# Design review: a nanobody against a bacterial DUF6883 domain-containing protein

Target, the DUF6883 domain-containing protein: MHVMHVDERKILDYLLNKERSRGKAAFFMAMGFEASQWEVFARALKQQAFSGTLSSTVESPYGTRYTVDGPIETPNKRTQMPNIRTVWIKESAIAEWRLVTAYPLKGDIP

Starting nanobody (VHH), 116 residues: EVQLVESGGGLVQPGRSLTLSCAASGFISDDRDMGWYRQAPGKQRELVAAIVKIFGYYADSVKGRFTISRDNAKNSIYLQMNSLRPEDTALYYCAAEGEDPSITYWGQGTQVTVSS

Predicted complex (target, then binder):
Amino acid sequence: MHVMHVDERKILDYLLNKERSRGKAAFFMAMGFEASQWEVFARALKQQAFSGTLSSTVESPYGTRYTVDGPIETPNKRTQMPNIRTVWIKESAIAEWRLVTAYPLKGDIP
Amino acid sequence: EVQLVESGGGLVQPGRSLTLSCAASGFISDDRDMGWYRQAPGKQRELVAAIVKIFGYYADSVKGRFTISRDNAKNSIYLQMNSLRPEDTALYYCAAEGEDPSITYWGQGTQVTVSS
């Protein structure tokens, strides 16, 4: 089991900010994630990474990038959870995965 | 790192169509968000349409009339604008997410004018 970290600014200033992430933010906001409850989104992203499928591991001088594919639980509690990809970085001196980005894998929901 | 060049703007009559193109100088993987913004004189810039992977977003004012698409082989995105209205008159900008998500690259813009 690995420690996962989602920075508050990654959510507030990027993933739920349409000016900065455009379609990514629009997608997650449409799924019901709200900036005022950013911790709900952080937990959902970590849960997706915990239970999802590791689809890529890429090593670099800056660390290892991990890509996890799988459904994310949404606040709207719909019967089908959308499939997303989360991307994480683990630097060699740090024992945690830190969220880099997240986005939909299919163009299902506006 | 990346240069974005828009084209396809012009003067058209209401009800007509235009296609805007945005070509990138280098490869942009399809997991990097790209989009179209517009800014009319005296107004704030607004997001019009965006695309990541095959997911497309549209502002309510253009939904059903505009379609965004991406051609990865040409490092380009497009905005098909149908049923144009005078209120669509604006300078249209292409934007792309950098490899570092905190960076956004912008084009210089292409003017769309919808007038009788």

## The site

One side of the target site runs from Tyr14 through a loop, Lys18 to Ser21, into a helix carrying Arg22, Gly23, Lys24, Ala26 and Phe27. The other comprises strand residues Val100, Thr101, Tyr103 and Pro104 and the loop that follows, including Lys106, Gly107 and Ile109.

In the starting binder, Asp33 of CDR1 sits at the head of that helix, while framework residues Tyr37 and Leu47 lie against target Arg22. CDR2 spans both sides of the site, and CDR3 reaches target Tyr14, Arg20 and Lys24. Numbering is sequential along each chain and follows no antibody scheme.

Every structure and binding effect described here is a computational prediction, not a measurement. Each mutant is made from, and compared with, the working design, meaning the best one so far.

## Around Arg22 and the CDR2 patch

For the Ala96→Asp + Thr104→Gln mutant, predicted affinity holds about steady. Binder position 96 only grazes target Arg22 with either side chain. The longer Gln104 reaches where threonine hardly does, resting on target Arg20 and hydrogen bonding to Arg22 and the Glu19 backbone. Binder Asp33 also gains contact with the helix, but binder Asp31 and Tyr37 lose hydrogen bonds to target Lys24 and Glu19, respectively. Gains and losses may cancel, and the starting sequence remains the working design.

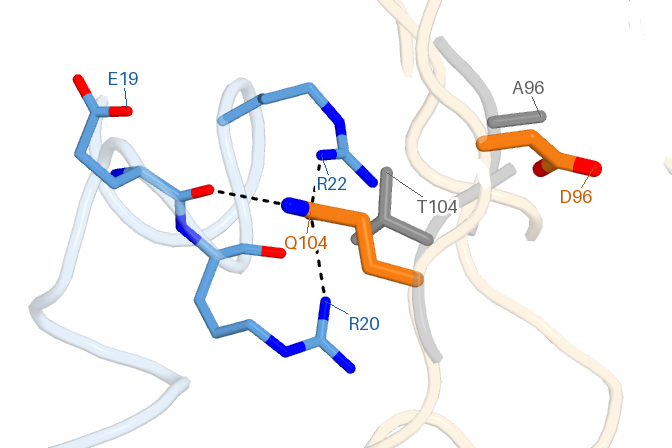
Thr104→Gln + Ala96→Asp beside target Glu19, Arg20 and Arg22, with old side chains gray, new ones orange and target residues blue. In every panel, a dashed line is a polar contact in that particular model; some don't hold up in repeat predictions, and the text doesn't count them.

The Phe55→Leu + Ser102→Thr mutant is predicted to be a far worse binder than the working design. Binder Phe55 lies among target Gly23, Phe27, Pro104 and Ile109, and binder Ser102 hydrogen bonds through its backbone to target Arg20. The mutant cannot be placed reliably on the target, so its contacts are unknown. Leucine may fill the ring's space poorly, or threonine's extra methyl group may disturb CDR3.

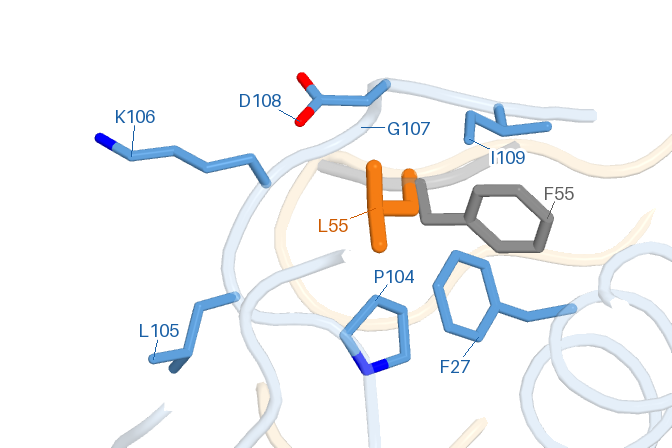
Phe55→Leu overlaid on the working design's pose, near target Phe27, Pro104 and Ile109.

Think of Asp33→Glu + Pro101→Met as a large downgrade to predicted binding. Binder Asp33 forms a salt bridge with target Arg22 and hydrogen bonds to the backbone of Gly23 and Lys24. A helix's first turn exposes amide groups that suit a carboxylate, and glutamate's extra carbon may push the charge out of register. Binder Pro101, which rests on target Tyr14, may matter too. No dependable complex emerges to separate these readings.

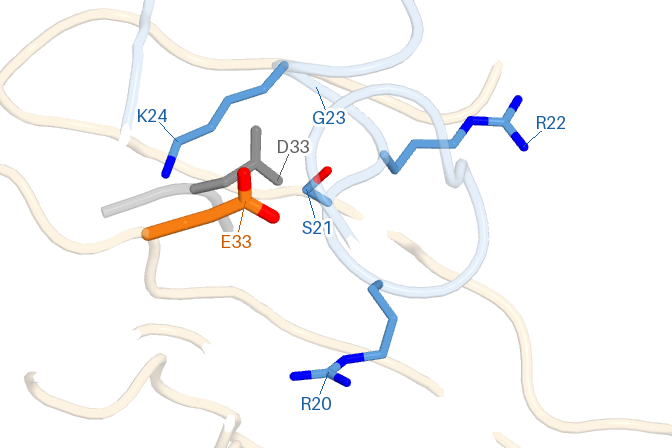
Asp33→Glu beside the target stretch from Arg20 to Lys24.

For the Ala96→Val + Thr104→Val mutant, the interface is computed to bind much worse. Both original residues only brush target Arg22, with binder Thr104 also near target Arg20, and the mutant's position is uncertain. The contacts do not explain a loss this large.

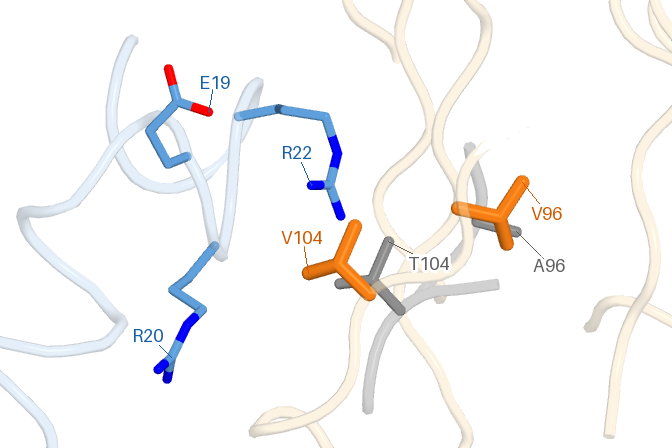
Thr104→Val + Ala96→Val near target Glu19, Arg20 and Arg22.

Ile54→Tyr + Phe55→Leu greatly weakens predicted binding to the target. In the working design, Ile54 leans on target Lys106 and Gly107, next to the binder's Phe55 ring. As with the earlier Leu55 mutant, no trustworthy bound arrangement results. That casts suspicion on losing the ring, although a bulky tyrosine at 54 could also crowd the target loop.

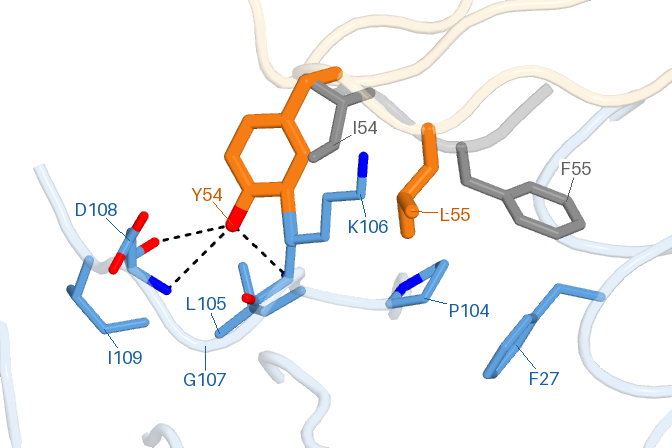
Phe55→Leu + Ile54→Tyr with target Phe27 and the segment from Pro104 to Ile109.

## The helix tip and neighboring Tyr103

For the Asp33→Val + Ser102→Thr mutant, computed affinity declines sharply. Its contacts are unresolved, but valine's side chain can neither pair with target Arg22 nor accept hydrogen bonds from the helix backbone. Threonine could in principle keep the backbone bond to target Arg20, yet both mutants carrying it fare badly, so it cannot be cleared.

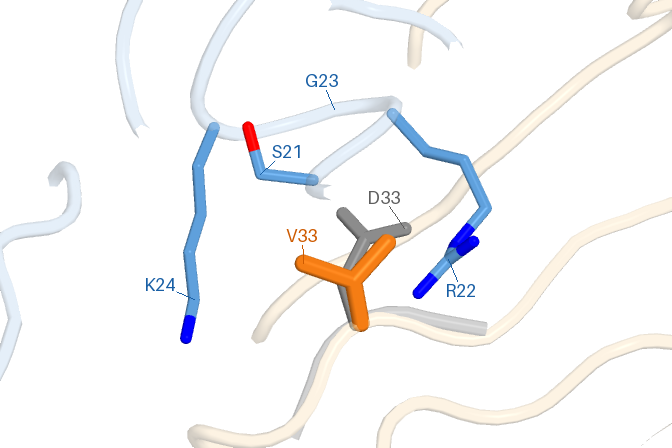
Asp33→Val superimposed on the working design's pose, with target Ser21, Arg22, Gly23 and Lys24.

Against this target, Asp33→Val + Lys53→Ala is expected to be a much poorer binder than the working design. Binder Lys53 touches target Tyr103 but sits close to the like charge of target Arg85, so alanine should remove some repulsion along with some packing. With no reliable complex to inspect, a plausible reading is that any relief is small beside the loss of the binder's Asp33 carboxylate.

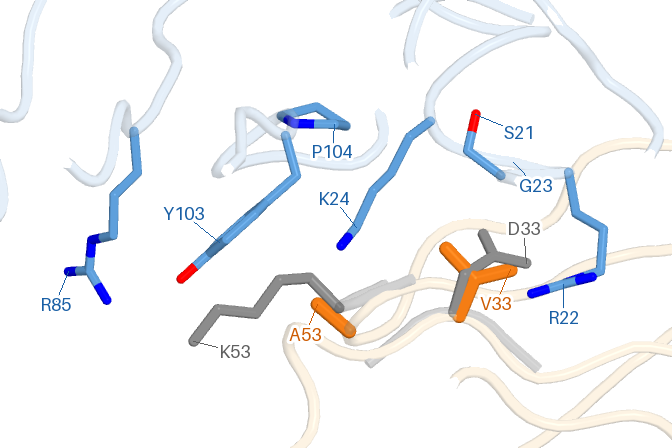
Asp33→Val + Lys53→Ala overlaid on the working design's pose, near target Arg22, Lys24, Arg85 and Tyr103.

Val52→Pro + Phe55→Pro amounts to a severe downgrade in modelled binding. Binder Val52 spans target Gly23 and Lys24 on one side and Tyr103 and Pro104 on the other, and binder Phe55 makes a similar bridge. The mutant finds no convincing placement. Two prolines remove backbone hydrogen bond donors and restrict the turn, which may reshape CDR2 besides costing it the aromatic ring.

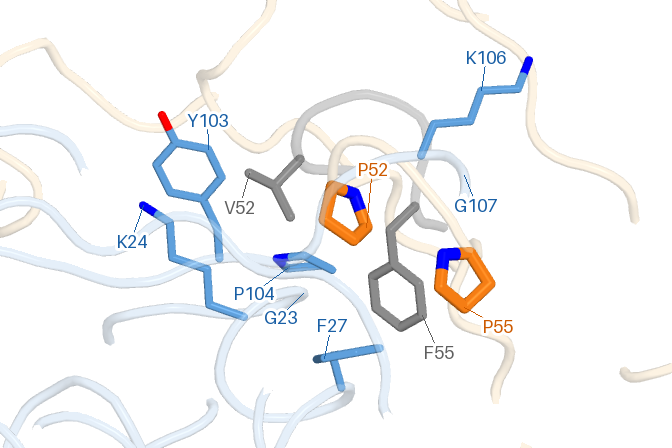
Phe55→Pro + Val52→Pro among target Gly23, Lys24, Phe27, Tyr103 and Pro104.

With Asp33→Ala + Val52→Leu, the interface is predicted to bind far worse. Both original residues meet target Gly23 and Lys24, the aspartate through hydrogen bonds and the valine through packing. Alanine has no polar group to offer, and leucine, branching farther from the backbone, may fit badly. The mutant's geometry is too uncertain to apportion the loss.

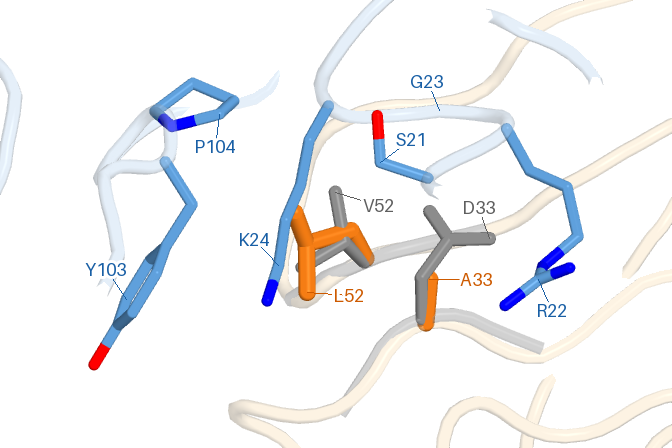
Val52→Leu + Asp33→Ala placed on the working design's pose, with target Arg22, Gly23, Lys24, Tyr103 and Pro104.

Asp31→Glu + Thr104→Ile markedly weakens computed binding. Binder Asp31 lies against target Tyr103 and hydrogen bonds to it, while its backbone bonds to target Lys24. The new contacts cannot be assigned. Glutamate may overshoot the tyrosine, or isoleucine may be unwelcome beside the target's arginines. The latter would fit valine at binder position 104 accompanying a loss while polar glutamine is tolerated.

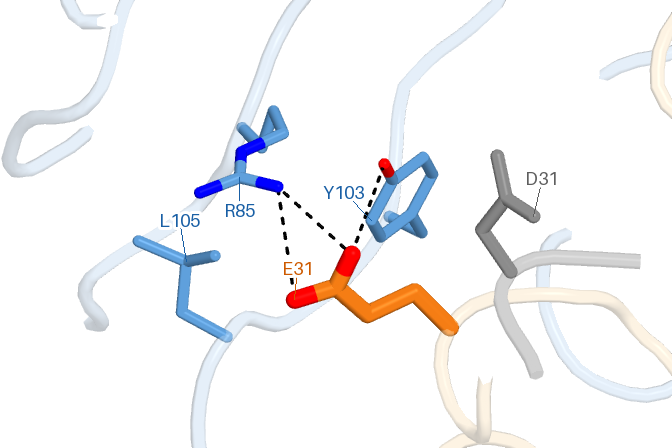
Asp31→Glu near target Arg85, Tyr103 and Leu105.

## The helix face and its flanks

For the Lys53→Val + Phe55→Tyr mutant, predicted affinity improves. Binder position 53 gives up its contact with target Tyr103, sheds the positive charge near Arg85 and now rests on Lys106. Binder Tyr55 lies against target Ala26 and Phe27, where phenylalanine touches Gly23, Phe27, Pro104 and Ile109. Less repulsion, a better seated ring or both could be responsible. This mutant becomes the working design.

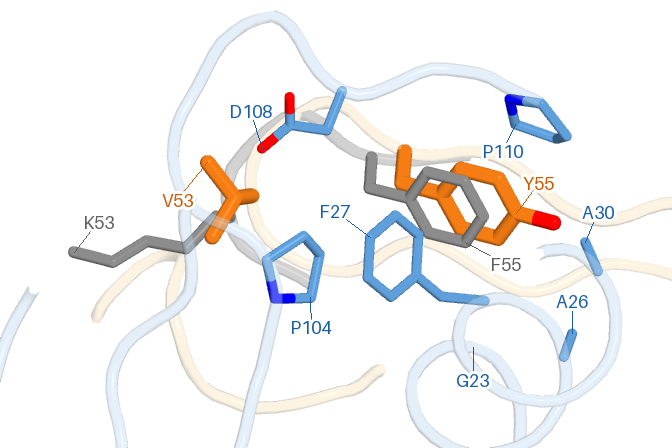
Phe55→Tyr + Lys53→Val with target Gly23, Ala26, Phe27, Ala30 and Pro104.

The Tyr57→Thr + Asp100→Gly mutant is modelled as a far worse binder than the new working design. Binder Tyr57 hydrogen bonds to target Lys18 and lies across Lys18 and Ala26, a reach threonine probably cannot match. Binder Asp100 has no consistent target contact, though glycine there could loosen CDR3. The mutant yields no credible complex in which to check either idea.

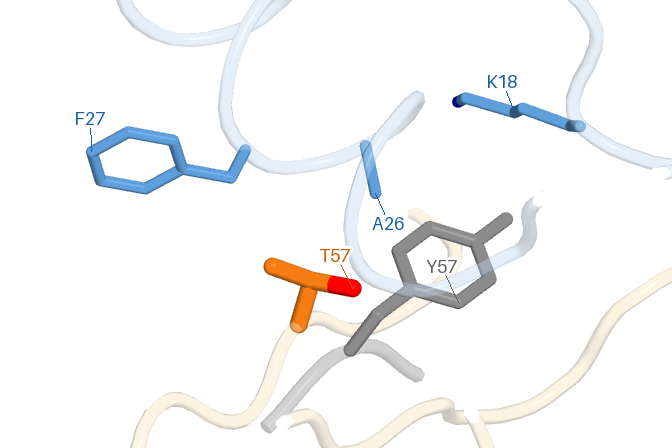
Tyr57→Thr beside target Lys18, Ala26 and Phe27.

Think of Asp33→Val + Ile54→Asp as a steep downgrade to expected binding. Valine removes the carboxylate that engages target Arg22 and the Gly23 backbone, while aspartate puts a charge where binder Ile54 meets target Lys106. The bound geometry is unresolved. Since every mutant lacking binder Asp33 fares badly, that change is the likelier cause.

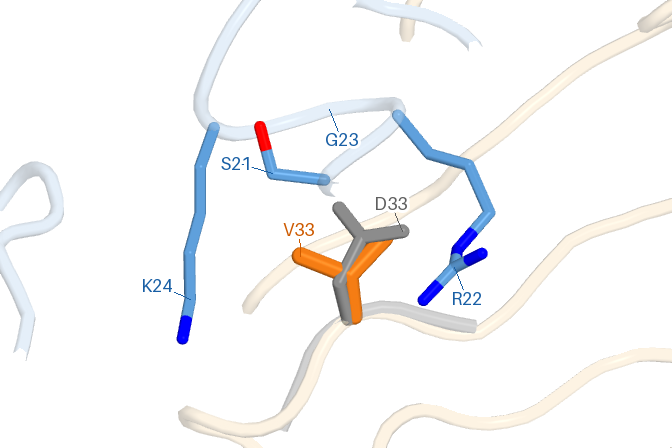
Asp33→Val overlaid on the working design's pose, beside target Ser21 through Lys24.

For the Asp33→Tyr + Gly35→Tyr mutant, the modelled interface binds much worse. Binder Gly35 only skims target Arg22, the salt bridge partner of binder Asp33. Two large rings here remove the negative charge and may take up the space the arginine needs, although the mutant cannot be positioned well enough to show a clash.

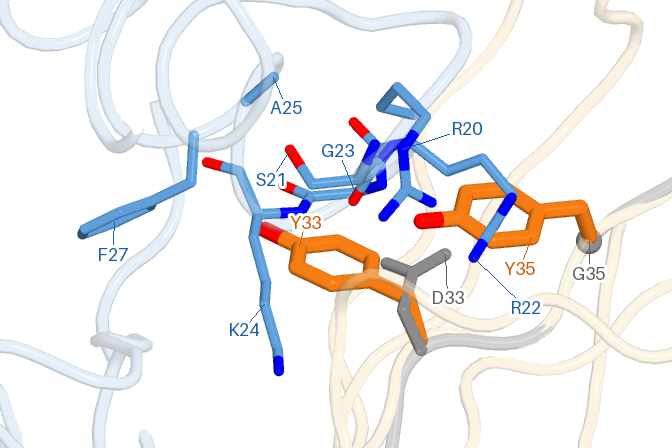
Asp33→Tyr + Gly35→Tyr superimposed on the working design's pose, with target Arg20 through Ala25 and Phe27.

Glu97→Trp + Ser102→Asp strongly weakens predicted binding. Binder Glu97 hydrogen bonds to target Tyr14 and forms a salt bridge with Lys24, whereas binder Ser102 now has only a glancing contact with target Arg20. No reliable new contacts emerge. Bulky, uncharged tryptophan cannot replace the salt bridge, and aspartate may separately disturb the loop.

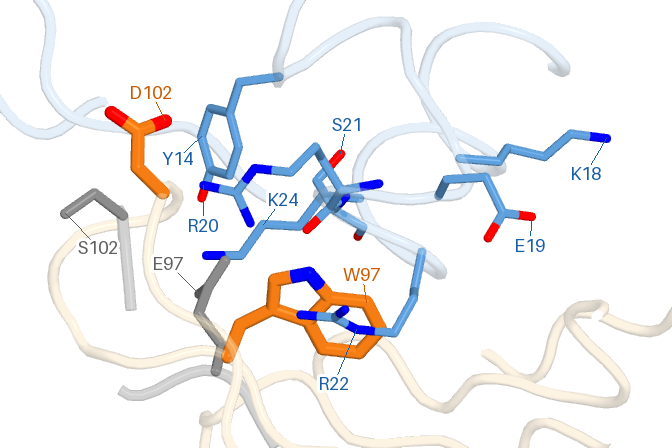
Glu97→Trp + Ser102→Asp placed on the working design's pose, near target Tyr14, Arg20 and Lys24.

For the Tyr57→Asp + Glu97→Tyr mutant, computed affinity falls steeply. The binder loses its ring against target Lys18 and Ala26 and its acid beside target Tyr14 and Lys24, and its placement becomes uncertain. It keeps the same net charge and composition, which suggests that the location of each acid and ring is what counts.

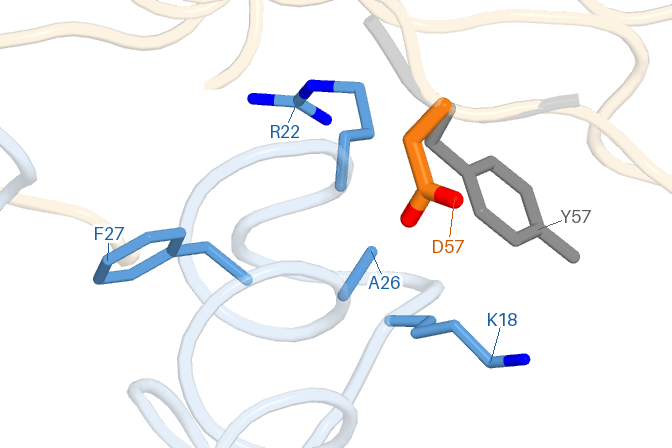
Tyr57→Asp overlaid on the working design's pose, with target Lys18, Arg22, Ala26 and Phe27.

## CDR2 and the Tyr103 to Gly107 stretch

The Ala50→Gly + Val53→Trp mutant is predicted to be a much weaker binder than the working design. The methyl group of binder Ala50 supports target Arg22, and binder Val53 rests on target Lys106. Glycine may leave a gap and a looser backbone, while tryptophan may be too large for its spot. Both remain inferences, as no well-defined complex results.

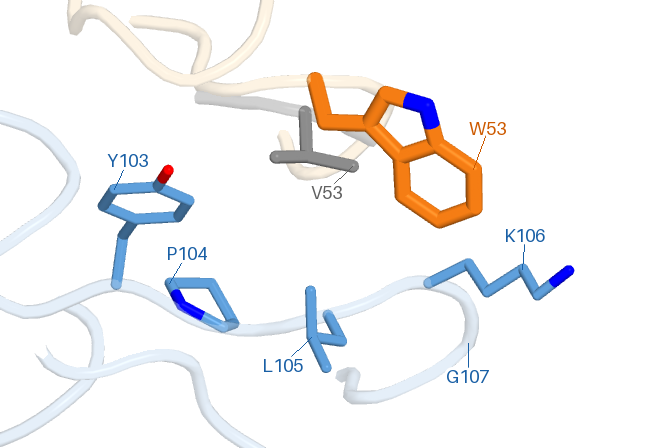
Val53→Trp superimposed on the working design's pose, beside target Tyr103 through Gly107.

Think of Val52→Ile + Ser102→Gly as an upgrade to predicted binding. Isoleucine keeps valine's branching and its contacts with target Gly23, Lys24 and Pro104, and it also reaches Tyr103, which valine no longer does in the working design. Binder Gly102 turns a marginal contact with target Arg20 into a backbone hydrogen bond, perhaps through greater backbone freedom, and binder Thr104 gains a hydrogen bond to target Arg22. Either change could supply the benefit, and both enter the working design.

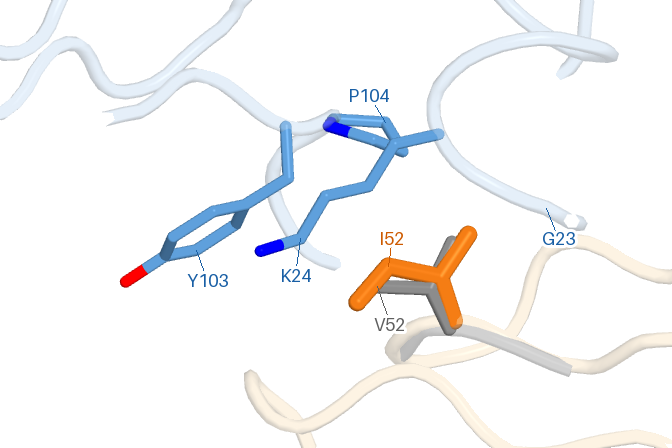
Val52→Ile among target Gly23, Lys24, Tyr103 and Pro104.

For the Ile54→Asp + Ala96→Asp mutant, the interface is computed to bind better. Binder Asp54 keeps the contact with target Lys106 and adds a hydrogen bond to the Gly107 backbone, which isoleucine's side chain cannot make. Binder position 96 goes from grazing target Arg22 to having no lasting contact. Binder Asp33 engages the helix tip more fully, while binder Tyr37 loses its bond to target Glu19 and binder Pro101 leaves target Tyr14.

Added acid plausibly suits this basic site, though neither change is tested alone. The result also suggests that Val33 is the main liability in the earlier Asp54 mutant. Both changes are carried forward.

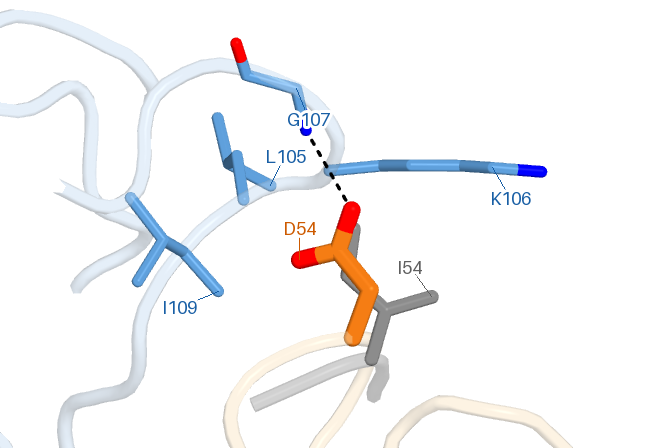
Ile54→Asp beside target Leu105, Lys106, Gly107 and Ile109.

## The whole interface

The best design overall carries Val52→Ile + Lys53→Val + Ile54→Asp + Phe55→Tyr + Ala96→Asp + Ser102→Gly. It is predicted to bind far better than the start, and its interface is modelled with confidence.

Its sequence: EVQLVESGGGLVQPGRSLTLSCAASGFISDDRDMGWYRQAPGKQRELVAAIIVDYGYYADSVKGRFTISRDNAKNSIYLQMNSLRPEDTALYYCADEGEDPGITYWGQGTQVTVSS

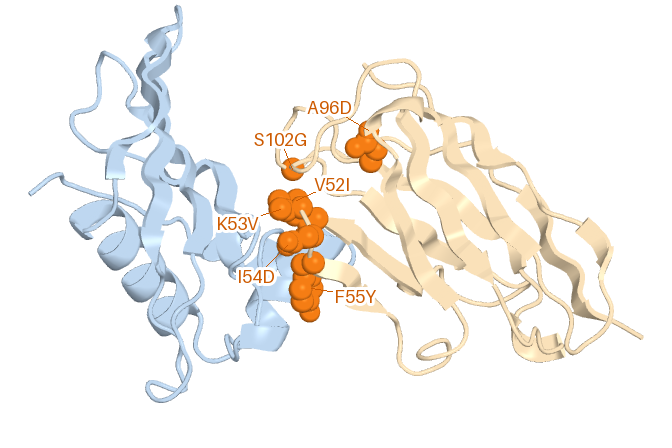
The whole final complex, with the target pale blue, the binder pale orange and side chains that differ from the start as orange spheres.

The predictions favor a binder built around target Arg22 and the helix it begins. Binder Asp33 supplies a short carboxylate for both the arginine and the exposed backbone, while binder Tyr37, Leu47, Ala50, Ala95 and Thr104 surround the arginine. A second acid, binder Glu97, pairs with target Lys24 and hydrogen bonds to Tyr14.

In CDR2, they favor a beta-branched hydrophobic residue at 52, a compact uncharged one at 53, and an aspartate at 54 that can bond to the target loop. Tyrosines at binder positions 55 and 57 cover target Lys18, Ala26 and Phe27. In CDR3, glycine is the preferred residue at 102, and a polar side chain appears to suit 104.

The binder changes to avoid are those that accompany large predicted losses: replacing Asp33, even with glutamate, removing the ring at 55 or 57, and trading Glu97 for an aromatic residue. Prolines in CDR2, large rings at 35 or 53, and hydrophobic residues at 104 also warrant caution. Because every mutant carries two changes, each single-position preference is an inference from pairs.